The target is a cytochrome c domain-containing protein from Gammaproteobacteria, possibly one domain of it.

Target sequence: MPDPAQIELGGQLYFQMCRQCHGPELQSSGAGSFDLRQFPPDDPQRFRESVMHGKNDGMPAHDDILTNEDVDALFAYVVATQQARQARKP

Starting minibinder: MSRADEVAEKLAREANEYERKLKENGKFDRRTERIIKRFRKALKTYDKIELKFFSMYVANVALYVGLMTEEEHEEFMKNAEELLKLL

Modelled complex:
């Protein structure tokens, strides 16, 4: 379990850099952004590669802005959000 | 001066103002510095992908730390979208 401080940092970074495209609680608006609800929670290296170096679909690289710690916090937030959403399903 | 250049100049002035406010309030860190630098570069190069993302990042940083109101955030984003349409 990632600690609460890591999830809190991830939430901050998600609000600042991800939410507008990937949606509140990962609920993408469908504007060509990857649906983070579907991102495999056991693949942190793929997540890091995508965020740091960007994607062909037009997401820019962030490796001059985000540290590895920042990206790990983002991933922890994404996974925690996926888990929280699953716990709310009947 | 084109309409695009007018909007870009306005956004550059706003970025300078928010950078100053971030420094004055102790909220200017390495991450924020690099976000603003990339936004300024995007305003000079008219790189649409960079403009789209870094206008959002600048506005969201300012909103998150309380230096931009929701109304100011909406206006900033409207101006950024106008610029993107002109390019």
């Amino acid at each position: 379990m990632p600690d609460p401080a890591q999830i809190e940092l991830g939430g901050q970074l998600y609000f600042q850099m991800c939410r507008q495209c990937h949606g509140p609680e990962l609920q993408s608006s469908g504007a060509g952004s990857f649906d983070l609800r579907q991102f495999p929670p056991d693949d942190p290296q793929r997540f890091r590669e995508s965020v740091m170096h960007g994607k062909n679909d037009g997401m820019p690289a962030h490796d001059d802005i985000l540290t590895n710690e920042d990206v790990d916090a983002l991933f922890a937030y994404v996974v925690a959000t996926q888990q929280a959403r699953q716990a709310r399903k009947p | 001066m084109s309409r695009a250049d007018e909007v870009a100049e306005k956004l550059a002035r706003e970025a300078n103002e928010y950078e100053r406010k971030l420094k004055e309030n102790g909220k200017f860190d390495r991450r924020t510095e690099r976000i603003i630098k990339r936004f300024r570069k995007a305003l000079k190069t008219y790189d649409k992908i960079e403009l789209k993302f870094f206008s959002m990042y600048v506005a969201n940083v300012a909103l998150y730390v309380g230096l931009m109101t929701e109304e100011e955030h909406e206006e900033f984003m409207k101006n950024a979208e106008e610029l993107l349409k002109l390019l």

All structures and binding outcomes here are computed predictions, and none comes from an assay.

## Variant 1: positions 31 and 57

The binder's Arg31, in helix 2, changes to Tyr, and Tyr57, in helix 3, to Phe. Arg31 lies against target Leu13 and Ile65 and forms a salt bridge with Asp70. Tyr57 touches target Met17 and His62, hydrogen-bonding to the latter.

The modelled interface deteriorates sharply. Tyr31 replaces the salt bridge with a hydrogen bond, while Phe57, lacking a hydroxyl, keeps only Met17. Either change could be responsible.

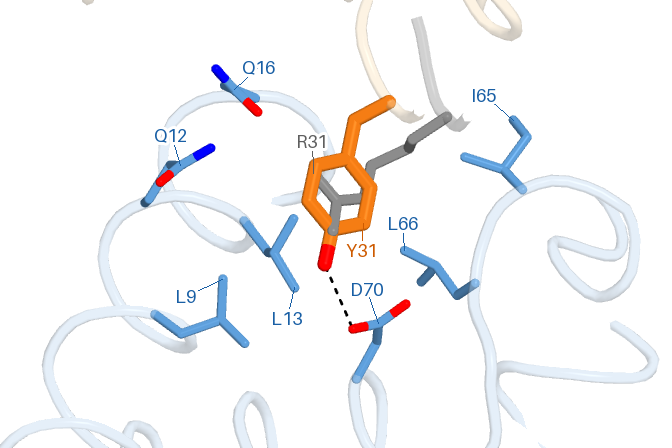
Arg31 to Tyr near target Leu13, Ile65, Leu66 and Asp70, with the old side chain gray, the new one orange and target residues blue. Only one of the repeated predictions is pictured each time, with dashes for its possible hydrogen bonds; the discussion ignores those that don't recur across predictions.

## Variant 2: positions 34 and 57

Binder Arg34, resting on target Ile65 from helix 2, becomes Met, and Tyr57, the partner of target His62, becomes His.

This variant ranks lower. Met34 adds contact with target Asp64. His57 still hydrogen-bonds to His62 but no longer packs against it, so the bond alone may not suffice.

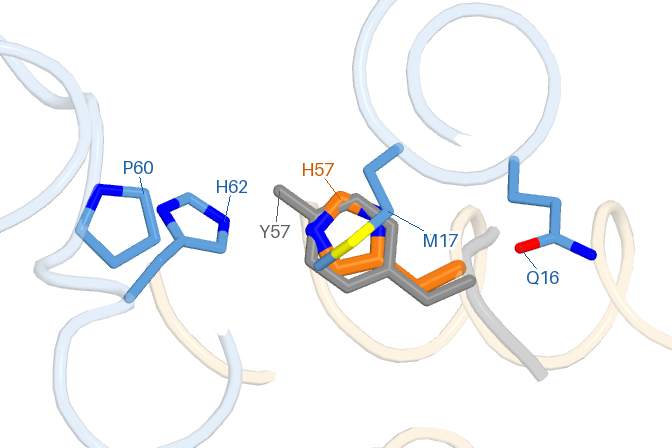
Tyr57 to His beside target Met17 and His62.

## Variant 3: positions 60 and 64

In binder helix 3, Asn60 and Tyr64 both become Asp. Asn60 hydrogen-bonds to target Gln20 and the Gln16 backbone, while Tyr64 covers target Gln12, Phe15 and Gln16.

The ranking is essentially unchanged, and the working design stays. Binder Asp60 gains a salt bridge with target Arg19, and binder Asp64 a hydrogen bond to Gln16. These may offset the lost ring and the loss of binder Arg31's salt bridge.

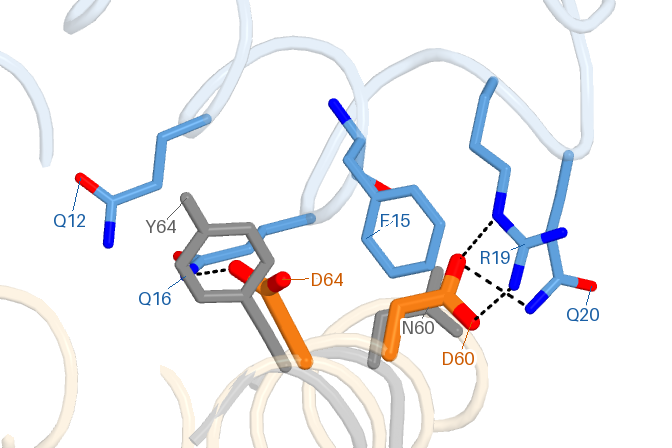
Asn60 to Asp and Tyr64 to Asp near target Phe15, Gln16, Arg19 and Gln20.

## Variant 4: positions 50 and 57

The edits are Glu50 to Tyr, at a helix 3 position that only grazes target Pro60, and Tyr57 to Glu, against target Met17 and His62.

The predicted loss is large. Tyr50 remains marginal. Glu57 keeps the His62 hydrogen bond without the packing, and binder Arg38 loses several contacts. A flexible acid is probably a poor substitute for the ring.

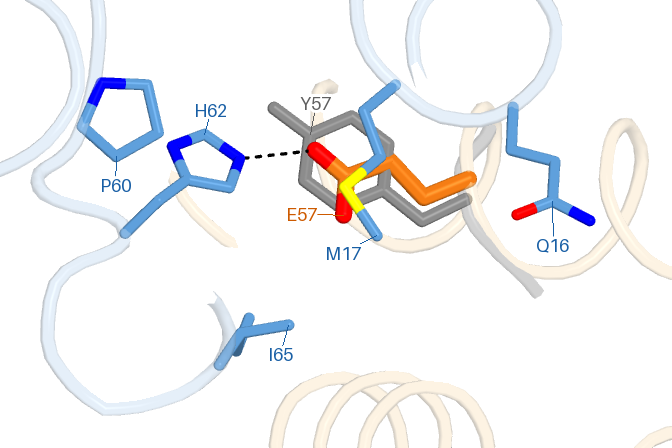
Tyr57 to Glu near target Met17, His62 and Ile65.

## Variant 5: positions 53 and 54

Two helix 3 rings are replaced: Phe53 to Leu and Phe54 to Ile. Phe53 spans the target loop at Gly58, Met59 and Pro60, and Phe54 meets target Ile65.

The result is expected to be a weaker binder. Leu53 retains only Pro60, and Ile54 has no consistent partner. Both side chains may lack the necessary reach.

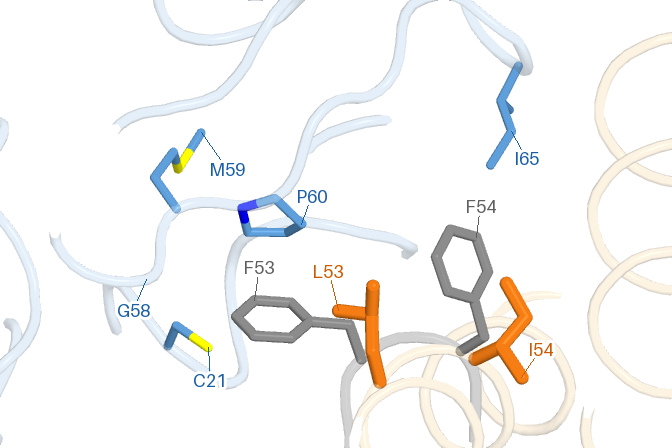
Phe53 to Leu and Phe54 to Ile near target Gly58, Met59, Pro60 and Ile65.

## Variant 6: positions 57 and 64

Tyr57 to Phe, beside target Met17 and His62, comes with Tyr64 to Ser, over target Gln12, Phe15 and Gln16.

By the model, this variant is far less likely to bind. Ser64 touches Phe15 and hydrogen-bonds to Gln16 but loses Gln12. Phe57 again abandons His62. Two steep drops sharing that edit suggest the hydroxyl matters, though neither isolates it.

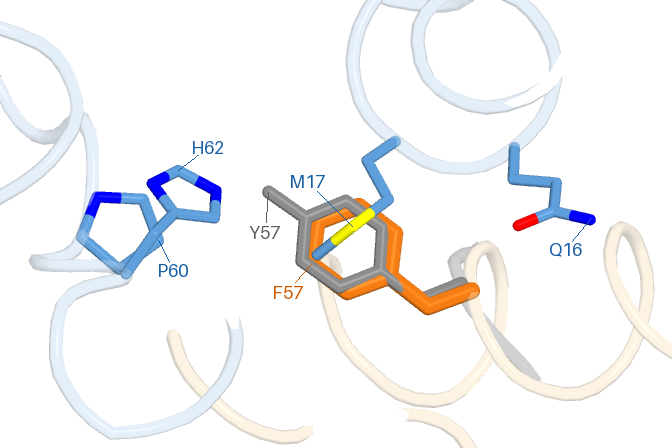
Tyr57 to Phe beside target Met17 and His62.

## Variant 7: positions 53 and 64

Binder Phe53, on the target's Gly58 to Pro60 loop, becomes Leu. Tyr64, on the target helix bearing Phe15, becomes Asn.

The variant ranks much lower. Leu53 again holds only Pro60, and Asn64 merely brushes Phe15 and Gln16. Shrinking both rings probably uncovers two patches at once.

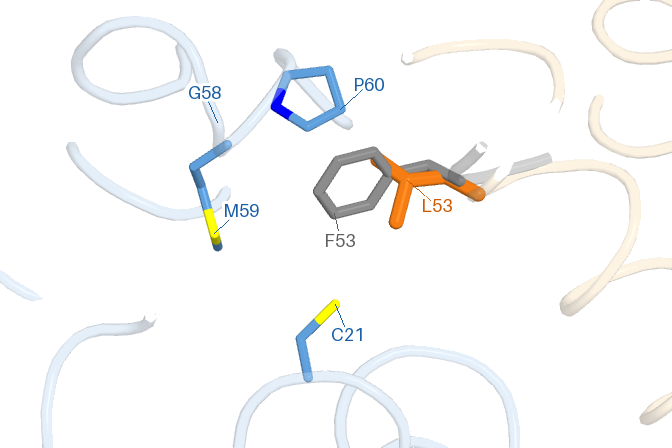
Phe53 to Leu at target Gly58, Met59 and Pro60.

## Variant 8: positions 54 and 64

Here Phe54 to Tyr alters a contact with target Ile65, and Tyr64 to Leu alters those with target Gln12, Phe15 and Gln16.

The modelled interface deteriorates. Tyr54 keeps Ile65, but binder Arg38 loses its packing there and on target Asp64, perhaps crowded by the hydroxyl. Leu64 reaches only Phe15, so hydrophobicity alone seems insufficient.

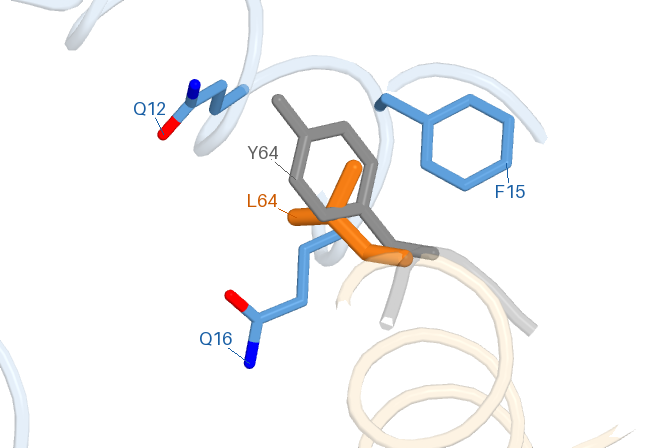
Tyr64 to Leu near target Gln12, Phe15 and Gln16.

## Variant 9: positions 30 and 64

Binder Arg30, in helix 2 with no lasting target contact, becomes Gly. Tyr64, lying across target Gln12, Phe15 and Gln16, becomes Phe.

This is a predicted loss. Phe64 keeps Gln12 and Phe15 but loses Gln16. Gly30 touches nothing on the target, yet glycine tends to destabilize helices, so either edit could contribute.

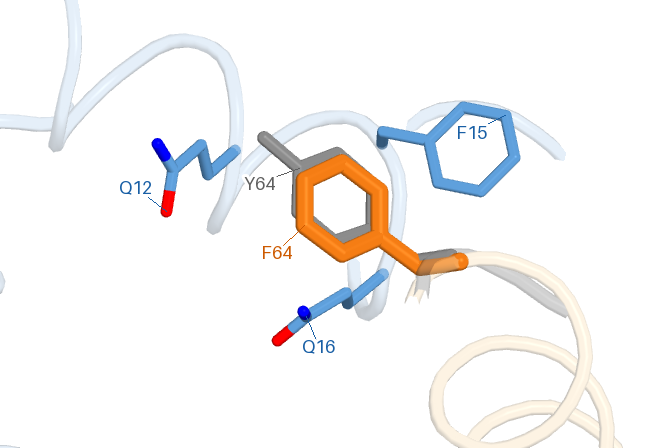
Tyr64 to Phe near target Gln12, Phe15 and Gln16.

## Variant 10: positions 34 and 64

The edits are Arg34 to Gln, next to target Ile65, and Tyr64 to Trp, against target Gln12, Phe15 and Gln16.

The modelled interface improves, and this becomes the working design. Gln34 keeps Ile65, adds target Asp64 and hydrogen-bonds to its backbone, as binder Arg30 now does too. Trp64 retains all three partners. Its broader ring may cover them better, but the gain could come from either edit.

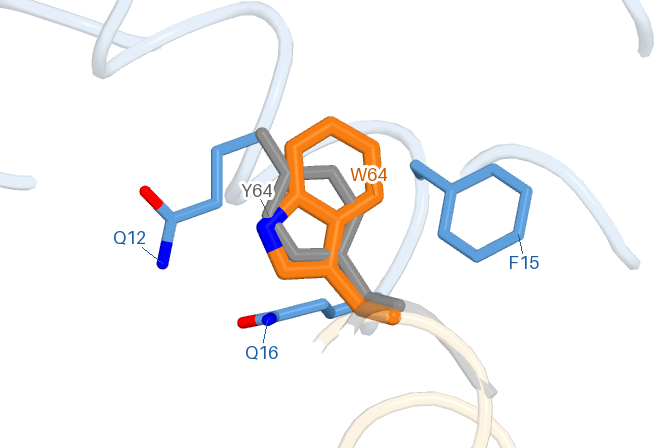
Tyr64 to Trp near target Gln12, Phe15 and Gln16.

## Variant 11: positions 34 and 61

Binder Gln34, bonded to the target's Asp64 backbone, becomes Lys. Val61, touching target Gln16 from helix 3, becomes Thr.

The variant ranks below the working design. Lys34 keeps only Ile65, and Thr61 hardly reaches Gln16. Binder Arg30 and Trp64 also lose their links to Asp64 and Gln16, respectively, suggesting that both patches loosen.

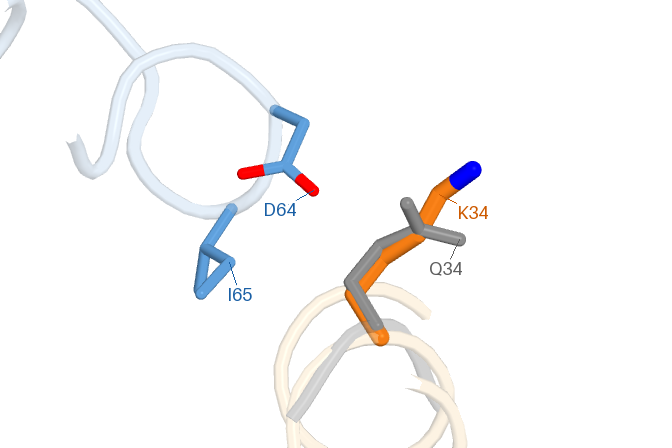
Gln34 to Lys beside target Asp64 and Ile65.

## Variant 12: positions 53 and 60

Phe53 to Tyr changes a ring now touching target Cys21, Gly58 and Pro60. Asn60 to His changes the hydrogen-bond partner of target Gln16 and Gln20.

A much weaker binder is expected. Tyr53 trades Gly58 for Met59. His60 keeps the Gln20 bond but loses the one to the Gln16 backbone, and binder Trp64 leaves Gln16. The extra bulk may disturb how helix 3 sits.

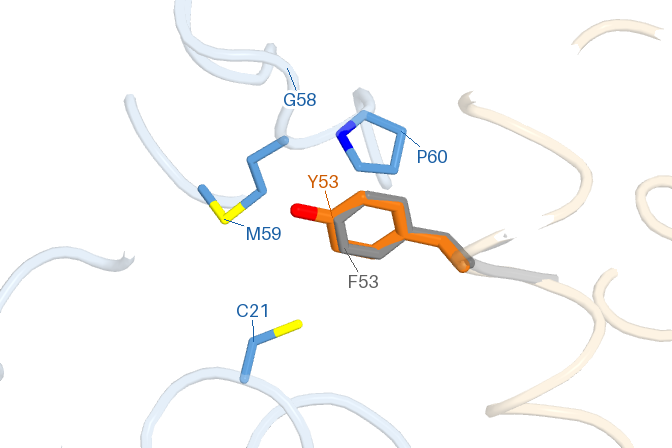
Phe53 to Tyr among target Cys21, Gly58, Met59 and Pro60.

## Variant 13: positions 50 and 63

Two peripheral helix 3 residues change: Glu50 to Thr and Leu63 to Phe. They only skim target Pro60 and Phe15, respectively.

The model finds binding less likely. Thr50 has no stable contact, while Phe63 settles against Phe15. That added packing may be outweighed elsewhere, since binder Arg30 and Arg38 lose hydrogen bonds to the target backbone and Phe53 leaves target Cys21.

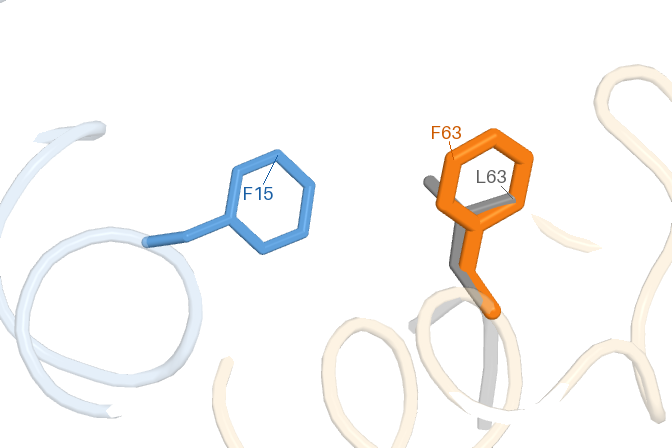
Leu63 to Phe beside target Phe15.

## Variant 14: positions 56 and 64

Binder Met56, against target Gln20 in the helix 3 contact, becomes Arg. Trp64, over target Gln12, Phe15 and Gln16, returns to Tyr.

The outcome is a predicted loss. Both new residues keep the same partners, so the contacts do not explain it. A preference for Trp is plausible, but Arg56 could equally be the cause.

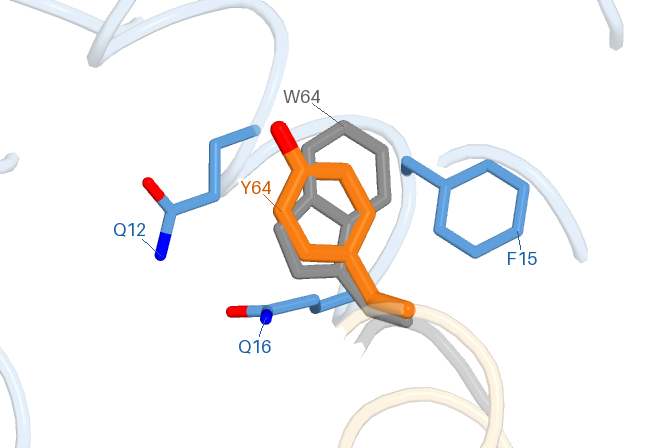
Trp64 to Tyr near target Gln12, Phe15 and Gln16.

## Variant 15: positions 53 and 61

Phe53 to Trp enlarges the ring on target Cys21, Gly58 and Pro60, and Val61 to Arg lengthens a side chain on target Gln16.

This variant ranks lower. Trp53 adds Met59 and a hydrogen bond to the Gly58 backbone, and Arg61 keeps Gln16. However, binder Arg30, Arg31 and Trp64 each lose a contact, so local gains may cost fit elsewhere.

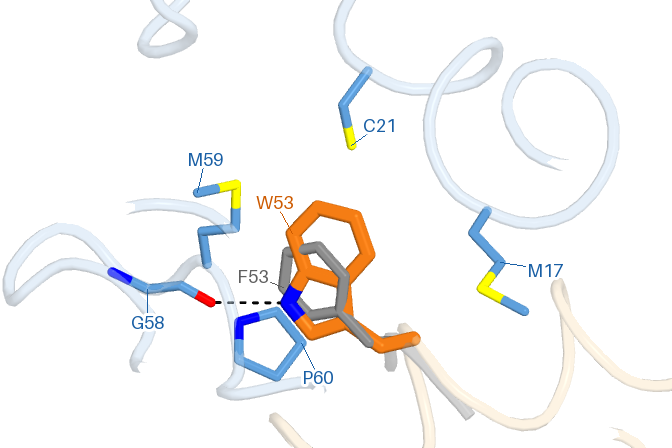
Phe53 to Trp among target Cys21, Gly58, Met59 and Pro60.

## Variant 16: positions 30 and 60

Binder Arg30, bonded to the target's Asp64 backbone, becomes Gln. Asn60, bonded to target Gln20 and the Gln16 backbone, becomes Ser.

The modelled interface deteriorates. Gln30 preserves its bond, while Ser60 keeps only the bond to Gln20. Serine may be too short to bridge both sites, although removing Arg30's charge could also matter.

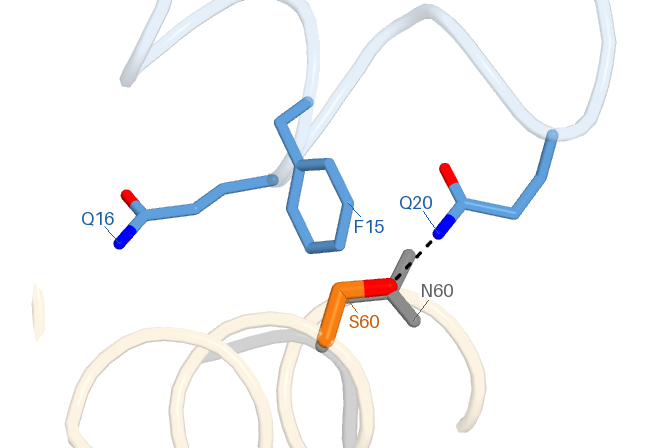
Asn60 to Ser near target Gln16 and Gln20.

## Variant 17: positions 54 and 73

The edits are Phe54 to Met, against target Ile65, and His73 to Trp, at a helix 4 position with no regular target contact.

This is expected to be a stronger binder and becomes the working design. Met54 keeps Ile65, Trp73 lightly touches target Gln20, and binder Leu63 regains target Phe15. Flexible methionine may fit Ile65 more comfortably, but the two edits cannot be separated.

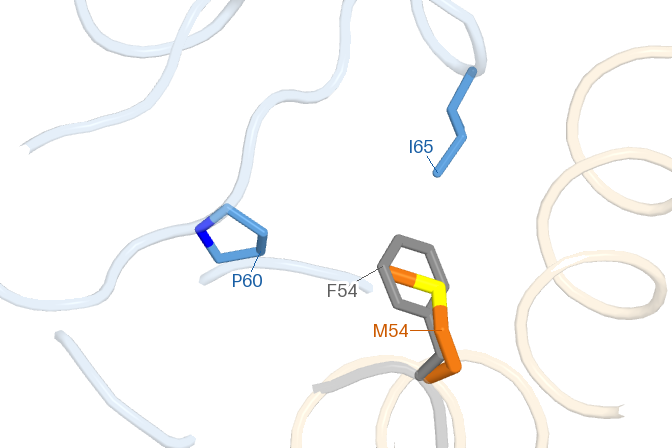
Phe54 to Met near target Pro60 and Ile65.

## What the predictions favor

Variant 17 is the best overall and ranks above the start, with a confidently predicted interface. It carries Arg34 to Gln, Phe54 to Met, Tyr64 to Trp and His73 to Trp.

Final sequence: MSRADEVAEKLAREANEYERKLKENGKFDRRTEQIIKRFRKALKTYDKIELKFMSMYVANVALWVGLMTEEEWEEFMKNAEELLKLL

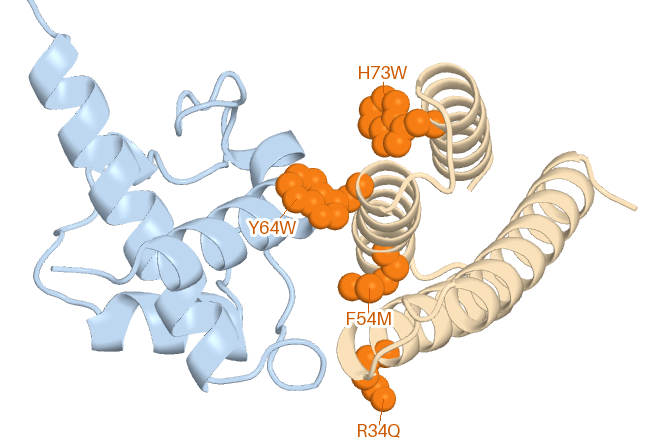
The final complex, with the target pale blue, the binder pale orange and side chains that differ from the start as orange spheres.

On binder helix 3, the predictions favor Tyr57, which both packs against and hydrogen-bonds to target His62, and Phe53 against the target's Gly58 to Pro60 loop. They favor a broad ring such as Trp at binder position 64, across target Gln12, Phe15 and Gln16. Binder position 60 suits Asn, bridging target Gln16 and Gln20, though the double Asp variant at 60 and 64 holds level.

Around target Ile65, the model favors nonpolar contact from binder Ile35 and Met54, with Gln34 alongside. Binder Arg31 and Arg38 supply salt bridges to target Asp70 and Asp64.

Since the edits all come in pairs, individual preferences remain inferences. The predictions argue against replacing binder Tyr57, resizing Phe53, disturbing Val61, or adding bulk that gains one contact while loosening others.